Interviewer: The target is the ASCH domain-containing protein from Tupanvirus.

Target sequence: MKIWEKSIQNPSETPWADWIICGKKIWEGRLYRDDWTNVRVGDIIIFKYDNNNKNFKVVVTDLKYFIDFGEAFNTLGMGLVPVEGISVEDVVTFYKKYYSEADTIKYGVVAVGVKLL

Starting nanobody, numbered sequentially: QVQLVESGGGLVQAGGSLRLSCAASRSVDGIILMGWYRQAPGKQRELVADILGDDYTDYADSVKGRFTIARDNAKNTAYLQMNSLKPEDTAVYYCNAYLLPRVIEELWGQGTQVTVSS

In silico complex, binder last:
Amino acid sequence: MKIWEKSIQNPSETPWADWIICGKKIWEGRLYRDDWTNVRVGDIIIFKYDNNNKNFKVVVTDLKYFIDFGEAFNTLGMGLVPVEGISVEDVVTFYKKYYSEADTIKYGVVAVGVKLL
Amino acid sequence: QVQLVESGGGLVQAGGSLRLSCAASRSVDGIILMGWYRQAPGKQRELVADILGDDYTDYADSVKGRFTIARDNAKNTAYLQMNSLKPEDTAVYYCNAYLLPRVIEELWGQGTQVTVSS
């Protein structure tokens, strides 16, 4: 079991942190690179947001791998992006704000199953 | 199964100190997170402090610098040292713990009253 510290964004239009805290989002999507290649089921993640003024803790419950965020959303749905009726094209656009298409092709995506502690 | 047993609450004058203890009812490997929440009458339960593993501590802003959480893993016991107590700290204090490795099991103690008189 390992403890990781990671940042998470919480903008008003896509409040990623709040969605996990309220239980609507159970999958956190990241590029499969760097530390994310070493995360294991049973590990703990401390997510920090709001300029590190806020945090919450999750346990890793599962790991799933995808070629990109479109495939991830088509499989995981609202557990990844809890917006009713959202198109896969809009989901991919949300993630392009954080990750380039080139990096996504290079590394692929890991969806990290999370449960709030 | 495993139960959390709190002790150390009571009545104290403002500016005084108390030390709360929370012990697991038996030795259990896999307690990863232990902490204290408090609830005053008519208010929501709020996190006071927690400790993840050996080193990762977190505190409510209202108690920073006055309260210290510590853990004795050999005894599966958490301690909350409460110094410079204020009437605003009056509440029922609840111990909380999470067990691993497979299914997250959340445990709560019965609560212990802390009353700080002015």

Designer: All structures and binding effects here are computed, not measured.

Interviewer: What does Y56A+I104V do to the nanobody?

Designer: Predicted affinity is lower. In the starting binder, Y56 in CDR2 rests on target I3, E5 and I46, and I104 in CDR3 on target V59 and K115. The variant has no reliable pose. Both side chains shrink, so either could leave a gap.

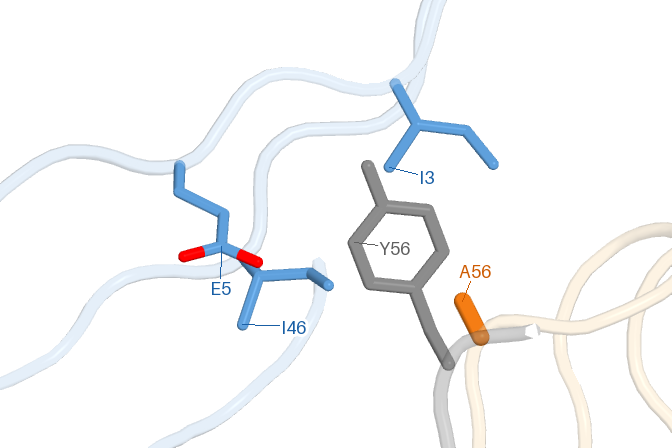
Y56A beside target I3, E5 and I46, with the old side chain gray, the new one orange and target residues blue. Each close-up shows one of several predicted models, with close polar atoms joined by dashes; only those that persist from model to model count as bonds in the text.

Interviewer: What about L100Y+P101T, in CDR3?

Designer: This is a predicted gain, and it becomes the parent sequence. L100 only grazes target M1, I44 and V59, whereas Y100 lies against G42 and V59, perhaps because glycine leaves room for a ring. Neither residue at 101 holds a steady contact. Binder I32 also reaches target L117, and binder D58 gains a salt bridge to target K57. The replacements' separate shares are unknown.

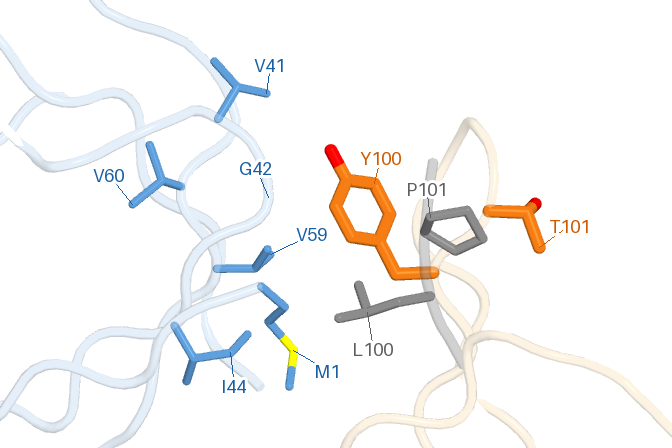
L100Y+P101T near target M1, V41, G42, I44, V59 and V60.

Interviewer: And I32F+I104K?

Designer: Predicted affinity is far lower, with no dependable pose. I32, in CDR1, touches target L117 in the parent sequence. A ring may crowd that spot, or lysine at 104 may be repelled by target K115.

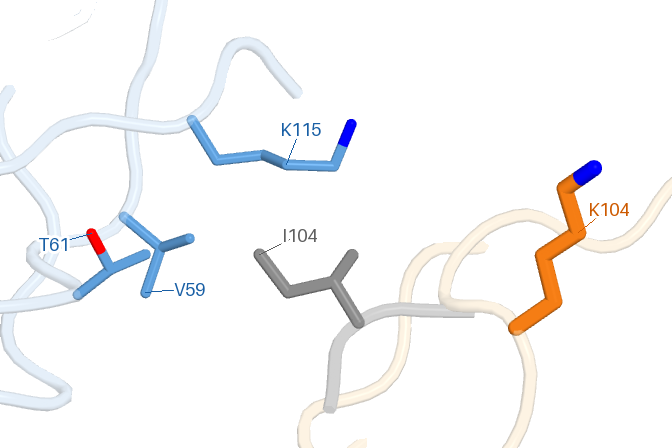
I104K laid onto the earlier pose, with target V59, T61 and K115.

Interviewer: How does Y56F+I104Y fare?

Designer: It is expected to be a weaker binder, and its placement is uncertain. Y56, which meets target I46, loses its hydroxyl, while a bulky ring replaces the isoleucine against target V59 and K115. Either could be responsible.

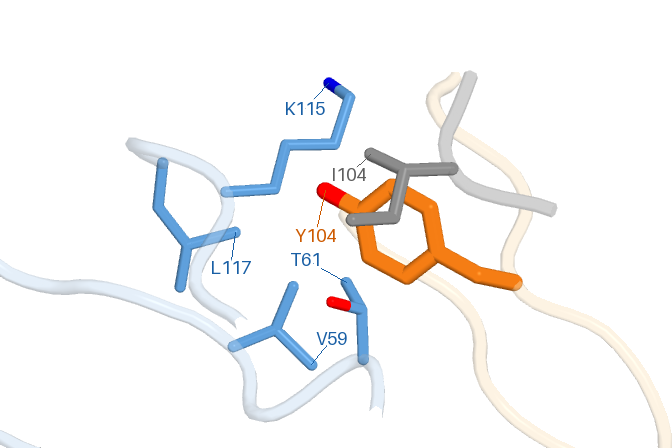
I104Y with target V59, T61, K115 and L117.

Interviewer: What happens with Y98F?

Designer: Predicted affinity is about the same, so the parent sequence stays. Either ring at this CDR3 position rests on target L117, suggesting that the hydroxyl adds little.

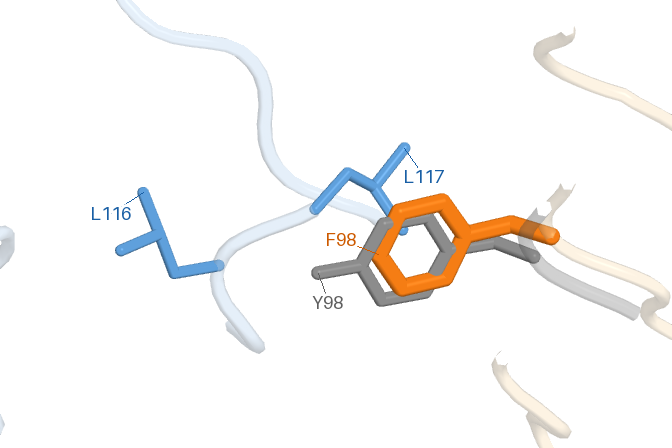
Y98F beside target L116 and L117.

Interviewer: And D58G+Y100L?

Designer: The pair brings a predicted loss, with no settled pose. Glycine cannot supply D58's hydrogen bond to target N55 or its salt bridge to K57, and leucine removes the ring against target G42 and V59. Both may matter.

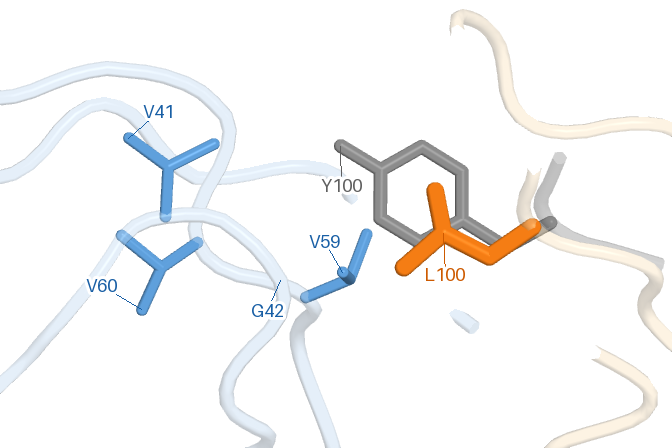
Y100L near target V41, G42, V59 and V60.

Interviewer: What does I104K do alone?

Designer: It causes a large predicted loss, and the binder cannot be placed reliably. Isoleucine covers target V59 and probably the hydrocarbon part of K115, whereas lysine would bring a positive charge beside another. This replacement could account for the I32F+I104K result, leaving the effect of I32F unknown.

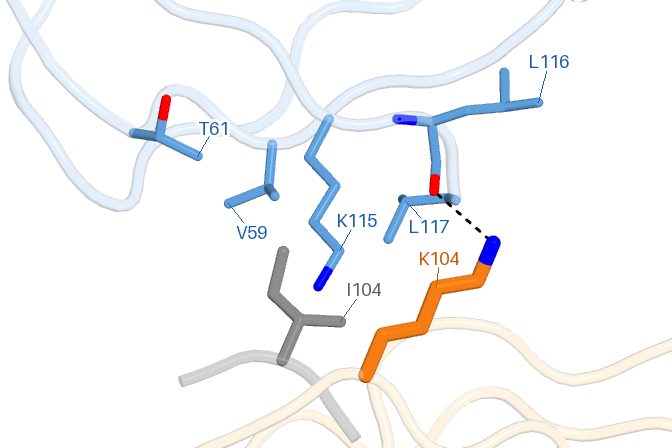
I104K with target V59, T61, K115, L116 and L117.

Interviewer: What about Y100R+I104T?

Designer: Expect a much weaker binder, without a trustworthy pose. Both original side chains lie against target V59. A charged arginine and a small, polar threonine probably cover that nonpolar surface poorly, though their effects cannot be separated.

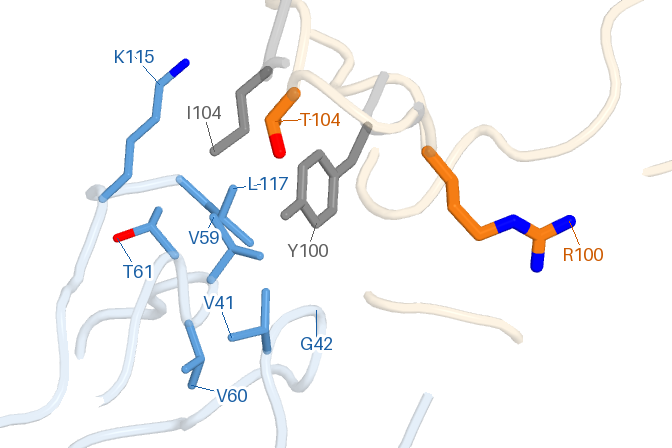
Y100R+I104T amid target V41, G42, V59, V60, T61, K115 and L117.

Interviewer: How does L52I+Y98F compare?

Designer: Predicted affinity is higher, and both replacements enter the parent sequence. In CDR2, I52 keeps leucine's contacts with target I3, I44 and K57 but drops I46. F98 stays on target L117, and binder I32 gains target I44 and V59. Since Y98F alone changes little, L52I is the likelier cause, perhaps because its different branching lets the neighboring loop settle closer.

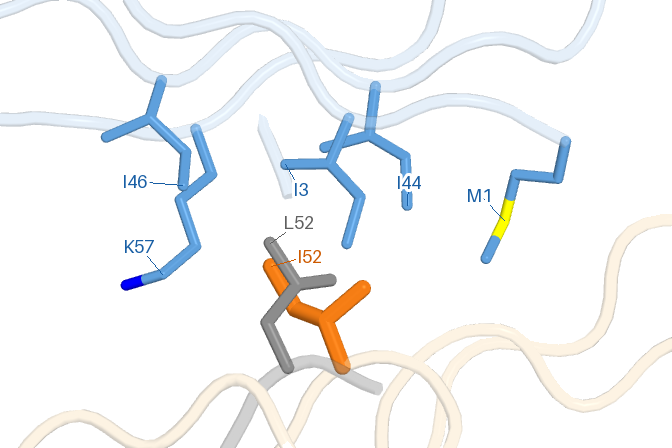
L52I with target M1, I3, I44, I46 and K57.

Interviewer: And D54E, in CDR2?

Designer: There is no clear change in predicted affinity. Neither acid contacts the target steadily, so the extra length seems to offer nothing. D54 stays.

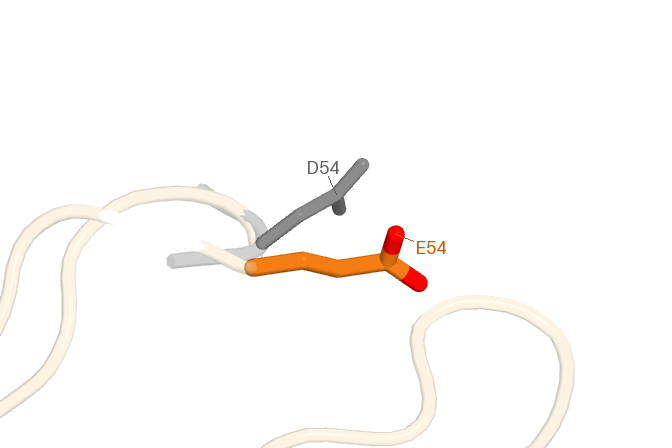
D54E, with no target residue close enough to draw.

Interviewer: What comes of Y100F?

Designer: Predicted affinity holds about level. Phenylalanine keeps target G42 and V59 and adds V41, which suggests that the ring matters more than its hydroxyl. The parent sequence retains tyrosine.

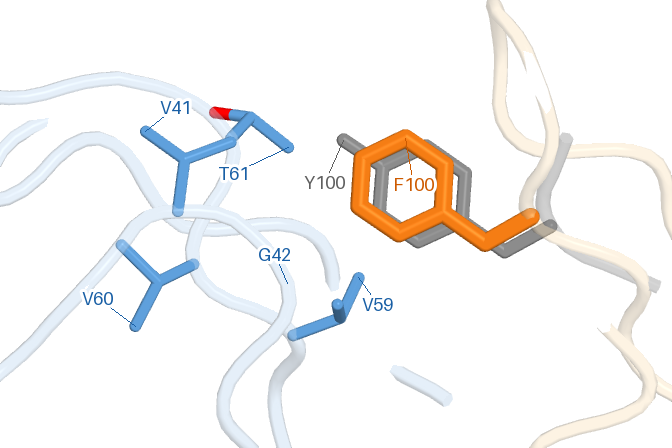
Y100F near target V41, G42, V59, V60 and T61.

Interviewer: What about I32W+Y56N?

Designer: The predicted loss is large, and no convincing pose emerges. I32 nestles among target M1, I44, V59 and L117, where tryptophan may be too big. Y56 covers target I3, E5 and I46 and now hydrogen-bonds to E5, and asparagine offers much less surface. Either replacement could do the damage.

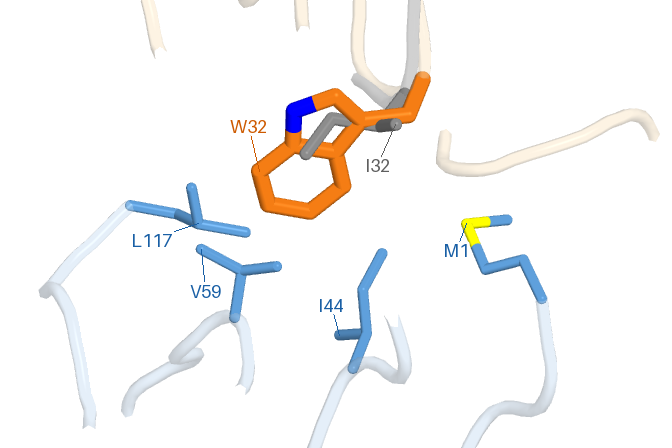
I32W laid onto the earlier pose, with target M1, I44, V59 and L117.

Interviewer: And D50R+F98V?

Designer: Predicted affinity is much lower, and the binding position is unresolved. D50, in CDR2, forms a salt bridge with target K57, so arginine would turn attraction into repulsion. Valine also removes the ring resting on target L117, so the charge reversal cannot take all the blame with certainty.

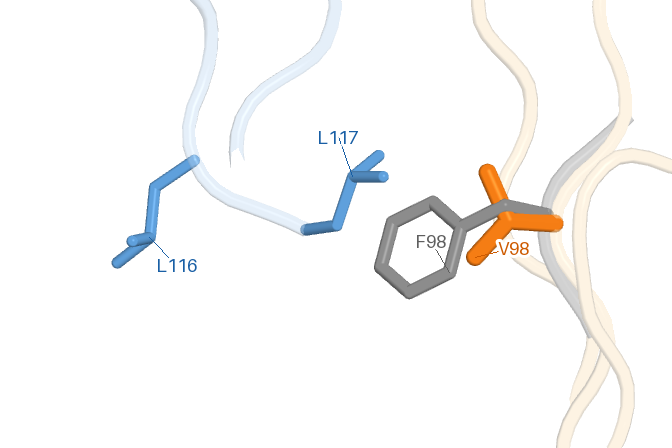
F98V laid onto the earlier pose, with target L116 and L117.

Interviewer: How does Y56L+Y100F turn out?

Designer: It is expected to be a weaker binder. F100 again touches target V41, G42 and V59, and that replacement is neutral alone, which points to Y56L. Leucine keeps target I3 and I46 but loses both packing and hydrogen bonding with E5, so tyrosine's reach seems useful.

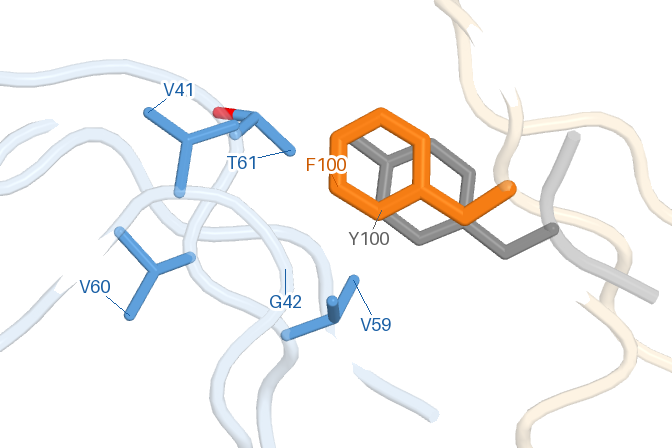
Y100F beside target V41, G42, V59, V60 and T61.

Interviewer: What does I104L do?

Designer: It gives a predicted gain and joins the parent sequence. Leucine keeps target V59 and K115 and also reaches L117. It is as large and nonpolar as isoleucine but branches farther from the backbone, which apparently suits this patch.

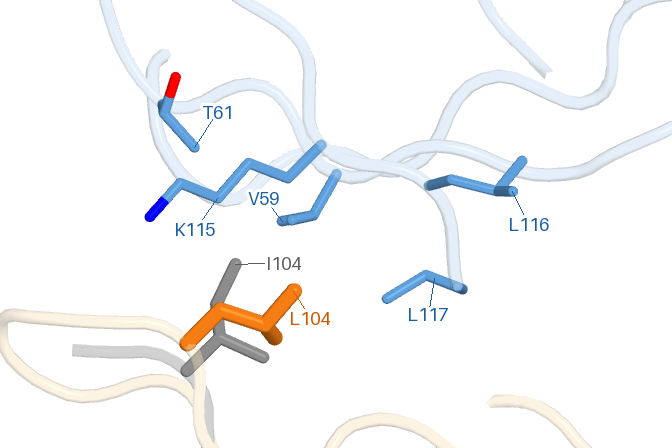
I104L with target V59, T61, K115, L116 and L117.

Interviewer: And I32D+L104Y?

Designer: Predicted affinity is far lower, leaving no credible pose. Aspartate would put a charge among target M1, I44, V59 and L117, which is costly to bury. Tyrosine may not fit where leucine meets target V59, K115 and L117. The trial does not distinguish these causes.

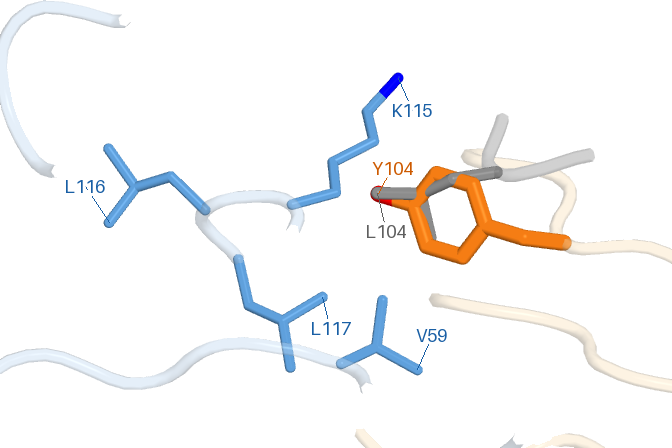
L104Y with target V59, K115, L116 and L117.

Interviewer: What about G53T, in CDR2?

Designer: This variant is expected to be a stronger binder, and it becomes the parent sequence. Glycine brushes target M1, and threonine only skims I3. Elsewhere, binder L33 gains contact with target K57 and binder D58 regains its hydrogen bond to N55, while Y56 loses its hydrogen bond to E5. Threonine's own contact hardly explains the result, though it may steady the loop.

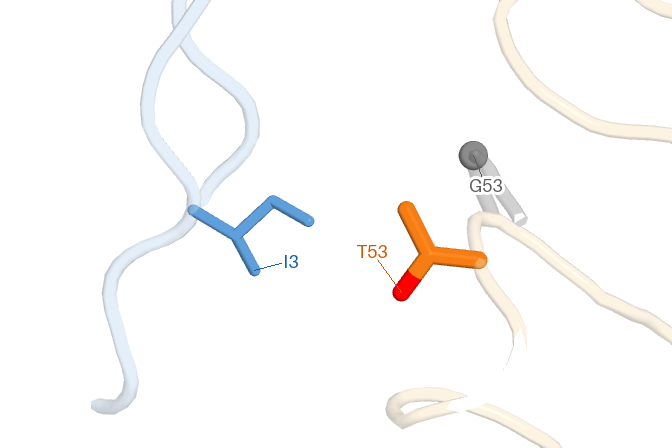
G53T beside target I3, with the old binder laid onto the new pose.

Interviewer: Which design comes out best overall?

Designer: The one carrying L52I+G53T+Y98F+L100Y+P101T+I104L. Its predicted affinity is far higher than the starting nanobody's, and its modelled interface is confident.

Final sequence: QVQLVESGGGLVQAGGSLRLSCAASRSVDGIILMGWYRQAPGKQRELVADIITDDYTDYADSVKGRFTIARDNAKNTAYLQMNSLKPEDTAVYYCNAFLYTRVLEELWGQGTQVTVSS

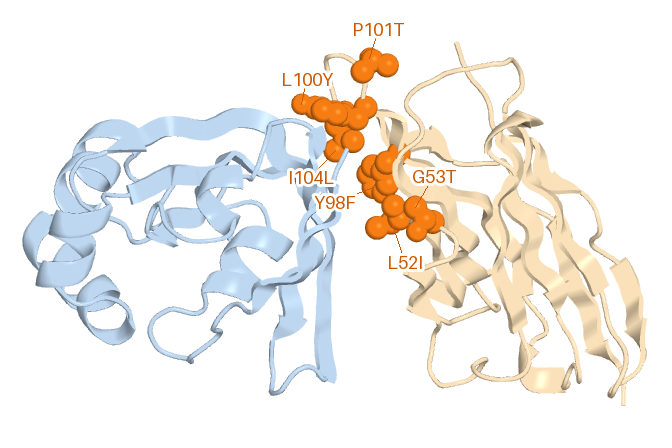
The final complex, with the target pale blue, the binder pale orange and side chains that differ from the start as orange spheres.

Interviewer: What does this target want from a binder?

Designer: The predictions favor close nonpolar packing across its strands and final leucine. That means binder I32 among target M1, I44, V59 and L117, binder L33 against K57 and L117, binder I52 over I3, I44, I46 and K57, and binder L104 on V59, K115 and L117.

They also favor rings: tyrosine at binder 56 over target I3, E5 and I46, and tyrosine or phenylalanine at 98 against L117 and at 100 against G42 and V59. Threonine is preferred to glycine at 53. The acids at binder 50 and 58 pair with target K57, with D58 also bonding to N55, although neither is tested alone.

The clearest things to avoid are lysine at binder 104 and leucine in place of Y56. On evidence from paired replacements only, the predictions also disfavor bulk or charge at 32, small or aromatic side chains at 104, and loss of the acids or of the rings at 98 and 100.